The starting design was a 122-residue nanobody (VHH) set against a putative MobA-like protein from Beggiatoa, possibly just one domain of it. All structures and binding effects here were inferred by computation, not observed in experiments. Numbering runs sequentially along each chain rather than following an antibody scheme.

Target sequence: MHITGILLAAGQSQRFGSPKLRHILPQQQLPLILASAQILQPWVKQLLVVVRPDDIELQRLLTIAGYTYVICEASTLGMGHSLACGVQASATADAWLVALADMPFIQAQTIQRLVTHLENGVALVAPYYRGKRGHPVGFAHQFYTPLSQLTGDSGARAIIEAHITTLLPLHGDDKGILQDIDTIDDLPPA

Starting nanobody: QVQLVESGGGSVQPGGSLRLSCVVSGYTSGINGRGWFRQVPGKGLEWVSGIIRSDGDTYYADSVKGRFTISQDNAKNTVYLQMNSLKPEDTAMYYCAAFIPEEGYNIIRAYWGKGTQVTVSS

The nanobody's CDR3 lay along a target strand, with N106 and I108 making backbone hydrogen bonds to target I71 and Y69. CDR2 gathered around R60 on a neighboring target helix, while framework residues F37, W47 and W112 covered the target's I64 to G66 stretch. Mutations below are all in the nanobody, and each variant was built on and compared with the best design so far, called the working design.

## Variant 1: N32R

N32 in CDR1 only grazed target Y69. With arginine there, the nanobody was expected to be a stronger binder, and this became the working design.

R32 lightly brushed target Q59, Y69 and I71, and binder Y59 gained contact with target I64. The longer side chain may have bridged helix and strand better, though such faint contacts explain little.

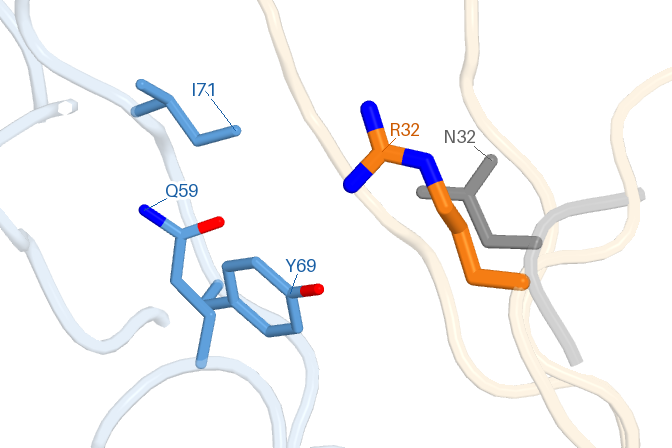
N32R near target Q59, Y69 and I71, with the old side chain in gray, the new one in orange and target residues in blue. Only one of the repeated predictions is pictured each time, with dashes for its possible hydrogen bonds; a bond that most other predictions lack is treated as absent in the text.

## Variant 2: F99A, I108Y, A110P

In CDR3, F99 rested against target T63 and G66, I108 lay against Y69 and paired with its backbone, and A110 hydrogen-bonded through its backbone to T68. The triple mutant was expected to be a much stronger binder, so all three mutations were carried forward.

A99 touched only target T63. Y108 kept the backbone pairing and covered both Y69 and I71, while P110 traded the hydrogen bond for a seat against G66, Y67 and T68. Elsewhere, binder R32 now hydrogen-bonded to target Q59 and Y69, I107 gained contact with V70, and F37 lost G66. A broader ring and a stiffer loop could both have helped, but no mutation can be credited individually.

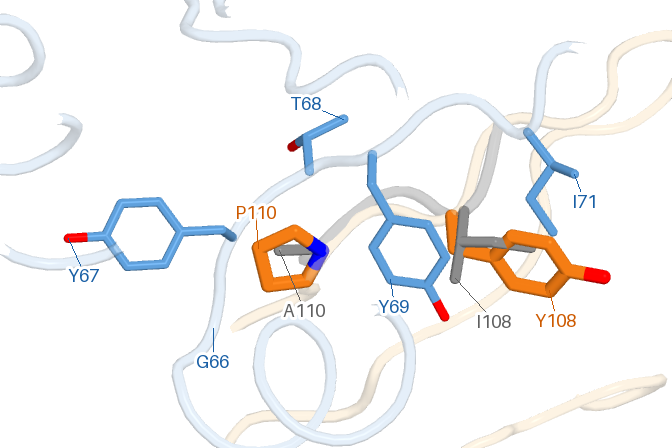
I108Y and A110P beside target G66, Y67, T68, Y69 and I71.

## Variant 3: R32Q, G33E, Y108N

R32 hydrogen-bonded to target Q59 and Y69, G33 skimmed T63, and Y108 sat over Y69 and I71. The predicted result was a far weaker binder, and the working design stayed.

The complex could not be modelled reliably. Shortening the arginine, removing the ring and replacing a glycine with a charged residue were all plausible causes.

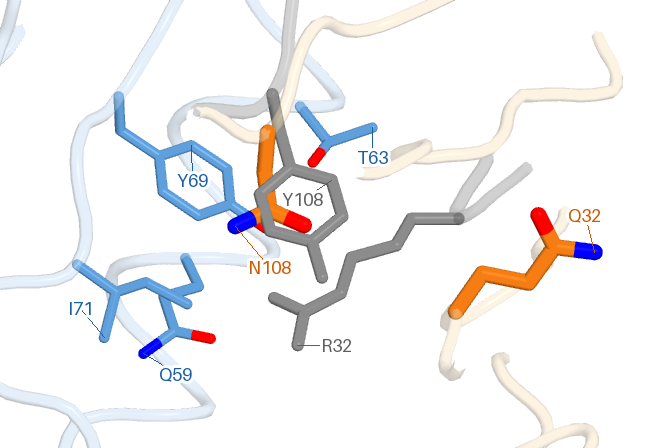
Y108N and R32Q with target Q59, T63, Y69 and I71.

## Variant 4: D55F

D55 in CDR2 formed a salt bridge with target R60. Phenylalanine here was expected to make a much weaker binder and was not kept.

No dependable binding position emerged. The likely cost was replacing the arginine's charge partner with a bulky, neutral ring.

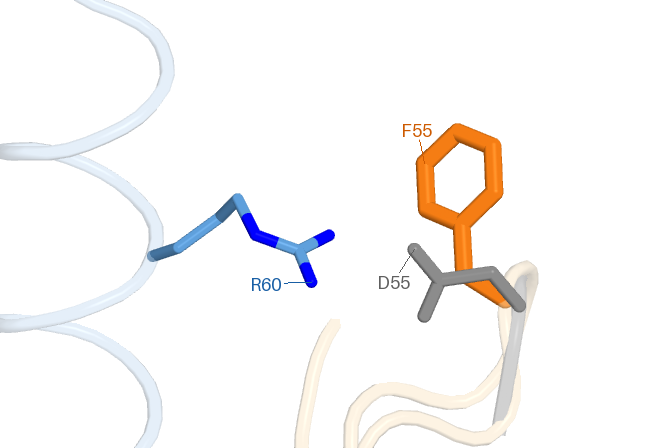
D55F near target R60, with the variant laid onto the earlier design's pose.

## Variant 5: I52L

I52 in CDR2 leaned on target R60 and I64. Although leucine is its isomer, the variant was expected to be a far weaker binder and was dropped.

L52 kept those contacts and added target T63, so the contacts do not explain the loss. Isoleucine's branching near the backbone may have suited the local shape better.

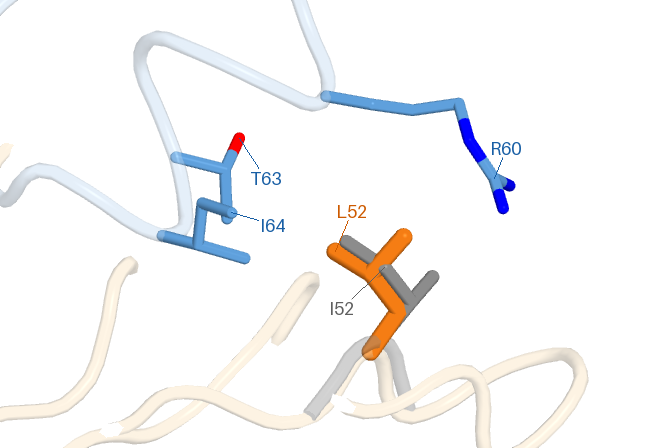
I52L against target R60, T63 and I64.

## Variant 6: R109L

R109 in CDR3 hydrogen-bonded to target Q46 and lay against T68. A much weaker binder was predicted, leaving the working design unchanged.

L109 still touched target T68 but lost Q46. This suggests that the arginine's polar tip mattered as well as its greasy stem.

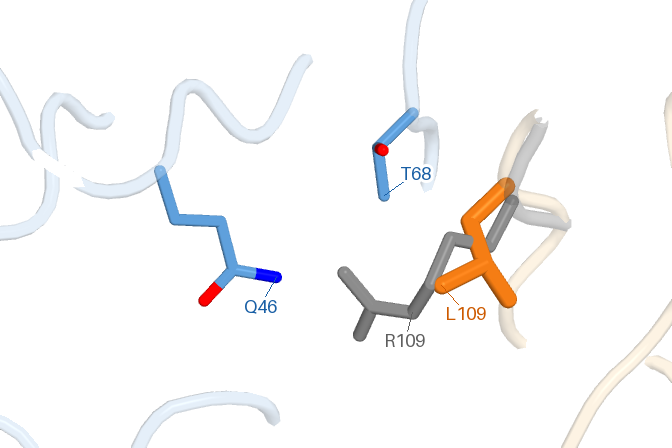
R109L beside target Q46 and T68.

## Variant 7: G50Q, N106F, Y108F

G50 in CDR2 had marginal contact with target I64. N106 paired with and rested against target I71, and Y108 paired with Y69 while covering Y69 and I71. Together, the mutations were expected to give a far weaker binder, and none was retained.

The placement was too uncertain to read contacts from. Added bulk at 50 or 106 may have interfered, but the effect of losing Y108's hydroxyl could not be separated out.

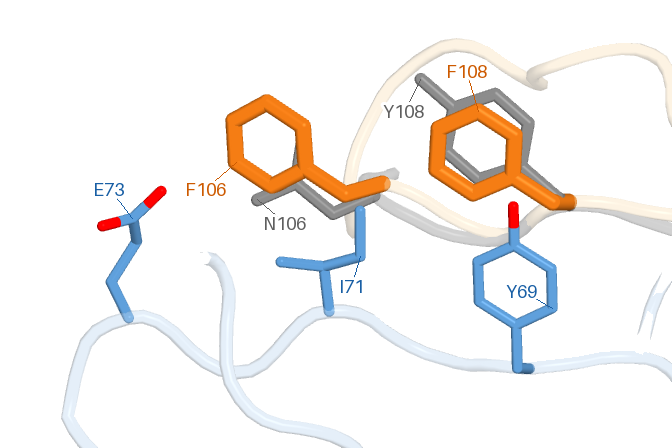
Y108F and N106F near target Y69, I71 and E73.

## Variant 8: R32N

This restored the original asparagine where R32 hydrogen-bonded to target Q59 and Y69. The reversion was expected to be a much weaker binder, so arginine stayed.

N32 still bonded to target Y69 but no longer to Q59. In agreement with variant 1, reaching both helix and strand seemed to take a long side chain.

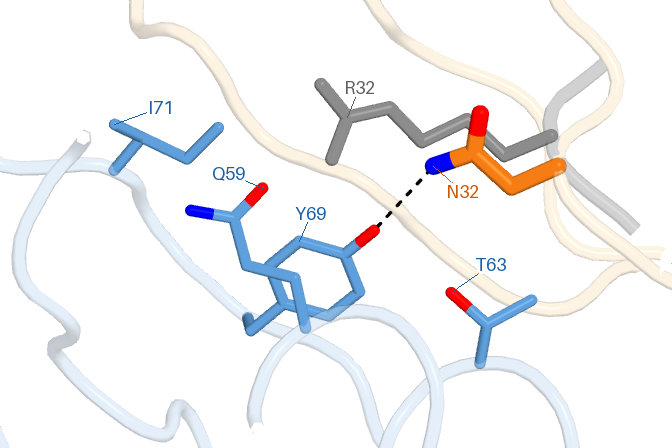
R32N among target Q59, T63, Y69 and I71.

## Variant 9: D57S

In the working design, D57 of CDR2 also formed a salt bridge with target R60. Serine made for a far weaker predicted binder and was discarded.

S57 still hydrogen-bonded to that arginine. A neutral hydroxyl was apparently a poor substitute for a negative charge.

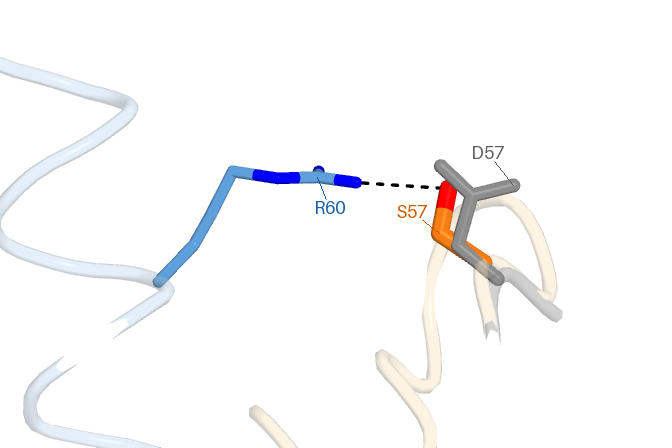
D57S next to target R60.

## Variant 10: R34Y

R34 in CDR1 had no consistent contact with the target. The tyrosine variant was expected to be a stronger binder and took over as the working design.

Y34 only just reached target I64, but binder R32 settled against Q59 and I52 against T63. The benefit may have been indirect, through better-seated neighbors or the removal of a positive charge from the face approaching target R60.

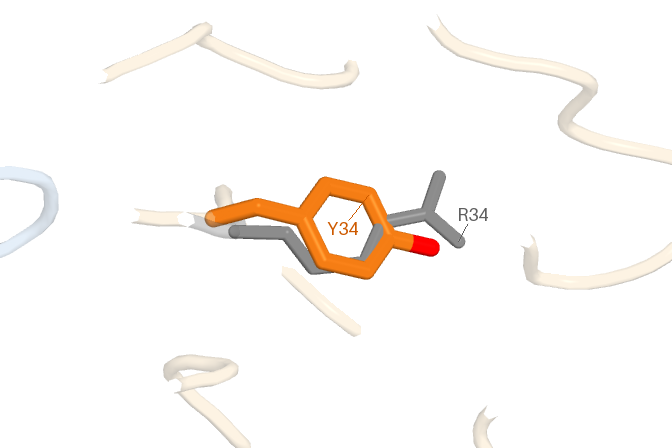
R34Y, with no target residue close enough to be drawn.

## Variant 11: G33Q

G33 in CDR1 made slight contact with target T63. With glutamine, the expectation was a much weaker binder, and glycine was retained.

There was no trustworthy model of the complex. The helix may have left no room for a side chain, or the loop may have needed glycine's flexibility. Either would also fit variant 3, which included G33E.

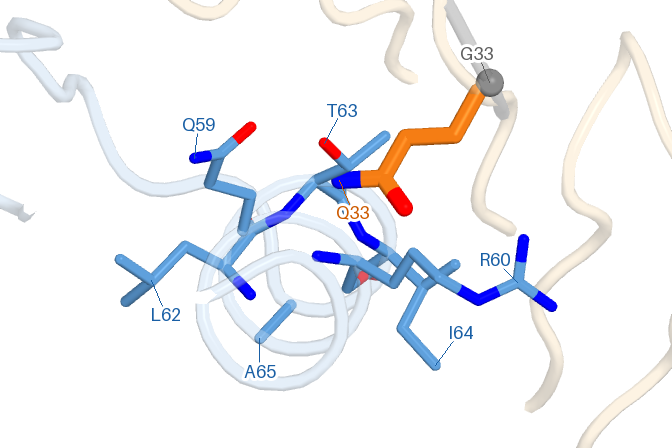
G33Q near target Q59, R60, T63 and I64, with the variant laid onto the earlier design's pose.

## Variant 12: R109L

This mutation came up again, now alongside Y34, with R109 still bonded to target Q46 and resting on T68. Once more it was expected to yield a far weaker binder and was set aside.

Leucine again kept only target T68, reinforcing the inference that the link to Q46 was valuable.

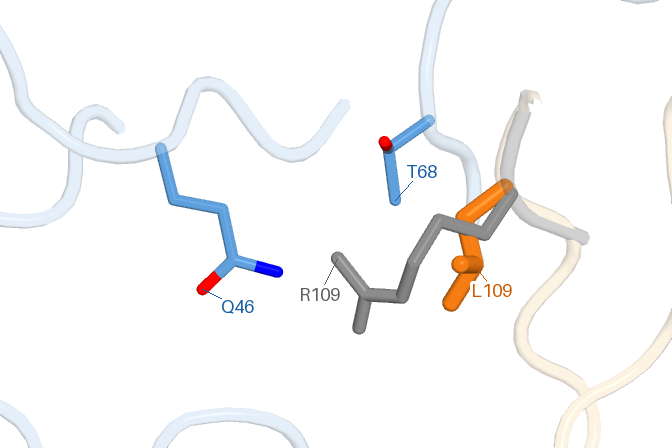
R109L with target Q46 and T68.

## Variant 13: Y34W, G35S, G50I

Y34 and G35 in CDR1 and G50 in CDR2 each lightly touched target I64. Enlarging all three was expected to produce a much weaker binder, and the working design stood.

The nanobody could not be placed with confidence. Crowding around target I64 was a reasonable explanation, and variant 7 had also enlarged G50, but neither isolated that position.

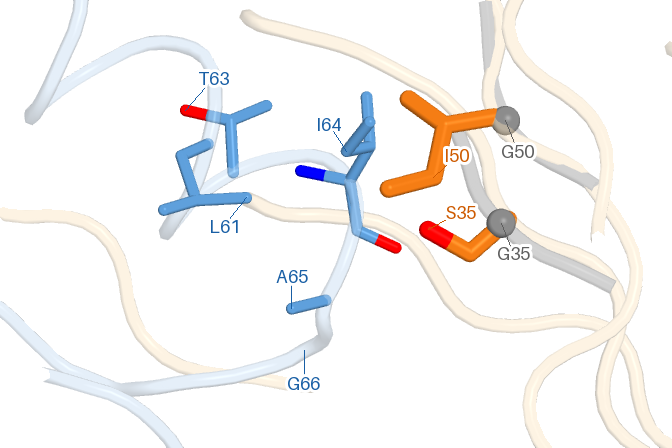
G50I and G35S near target T63, I64 and A65, with the variant laid onto the earlier design's pose.

## Variant 14: D57E

D57 was salt-bridged to target R60. The glutamate version was expected to bind about equally well, so aspartate stayed.

E57 preserved the salt bridge. Taken with D57S, this suggested that charge mattered more than length here.

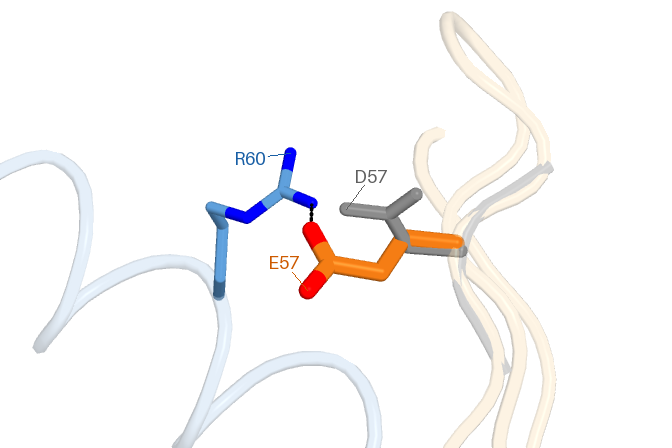
D57E next to target R60.

## Variant 15: I107V

I107 in CDR3 nestled against target V70 and A89. Predicted binding was essentially unchanged with valine, and the mutation was not adopted.

V107 held on to target V70 but lost A89, implying that the latter contact contributed little.

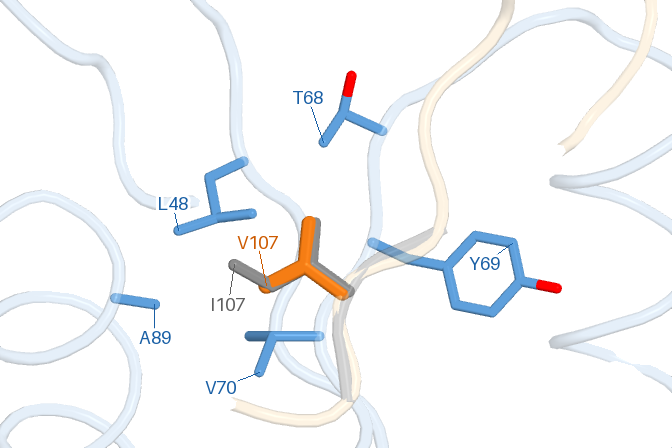
I107V among target L48, T68, Y69, V70 and A89.

## Variant 16: Y108Q

Y108 paired with the backbone of target Y69 and lay across Y69 and I71. This variant was expected to be a weaker binder and was not carried forward.

Q108 kept its pairing and contact with target Y69 and added hydrogen bonds to T63 and Y69, while binder N106 gained one to the I71 backbone. However, Q108 no longer covered I71, and binder R32 lost its hold on target Q59 and Y69. The ring probably both filled space and helped position R32, which the new hydrogen bonds did not make up for.

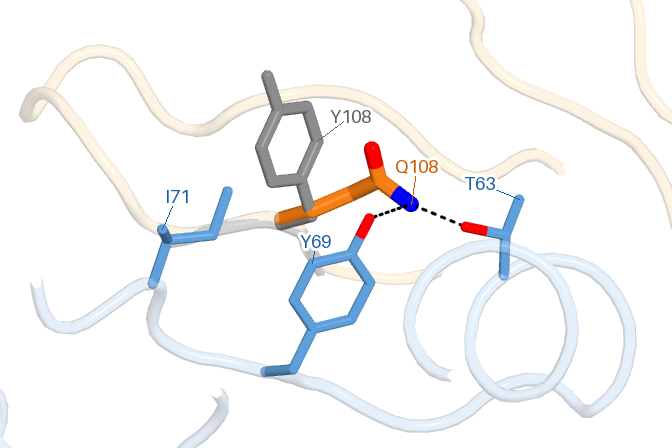
Y108Q with target T63, Y69 and I71.

## The final design

The best design overall was variant 10, carrying N32R, R34Y, F99A, I108Y and A110P. It was expected to be a much stronger binder than the starting nanobody, and its interface was modelled with confidence.

Final nanobody: QVQLVESGGGSVQPGGSLRLSCVVSGYTSGIRGYGWFRQVPGKGLEWVSGIIRSDGDTYYADSVKGRFTISQDNAKNTVYLQMNSLKPEDTAMYYCAAAIPEEGYNIYRPYWGKGTQVTVSS

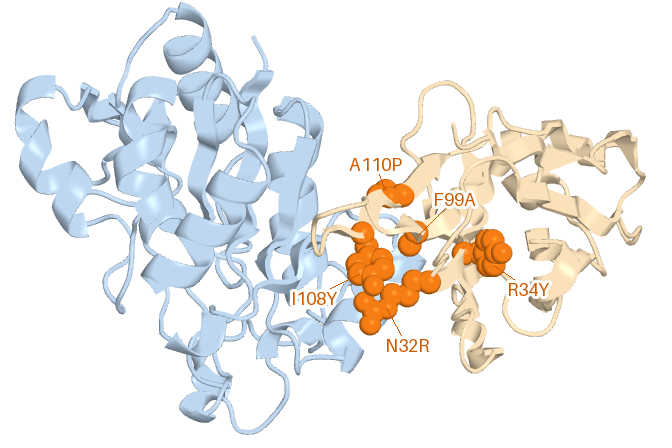
The whole final complex, with the target in pale blue, the binder in pale orange and side chains that differ from the start as orange spheres.

## What this target wants

Along the target strand, the predictions favored backbone pairing from binder positions 106 and 108, with tyrosine at 108 covering target Y69 and I71. Either isoleucine or valine served at 107 against target V70. Long arginines were preferred at 32, reaching target Q59 and Y69, and at 109, reaching Q46. A99 and P110 belonged to the favored set but were never tested alone.

On the helix, the predictions favored acidic partners for target R60: aspartate at 55 and either aspartate or glutamate at 57. Isoleucine was preferred to leucine at 52, and tyrosine to arginine at 34. Binder F37, W47 and Y59 completed the cover over target I64 and A65 but were not varied.

The predictions argued against neutralizing the acids, shortening the arginines at 32 and 109, swapping the ring at 108 for a polar amide, or replacing G33 with a long side chain. Extra bulk at G35 and G50 also looked risky, though that evidence came only from combined mutations.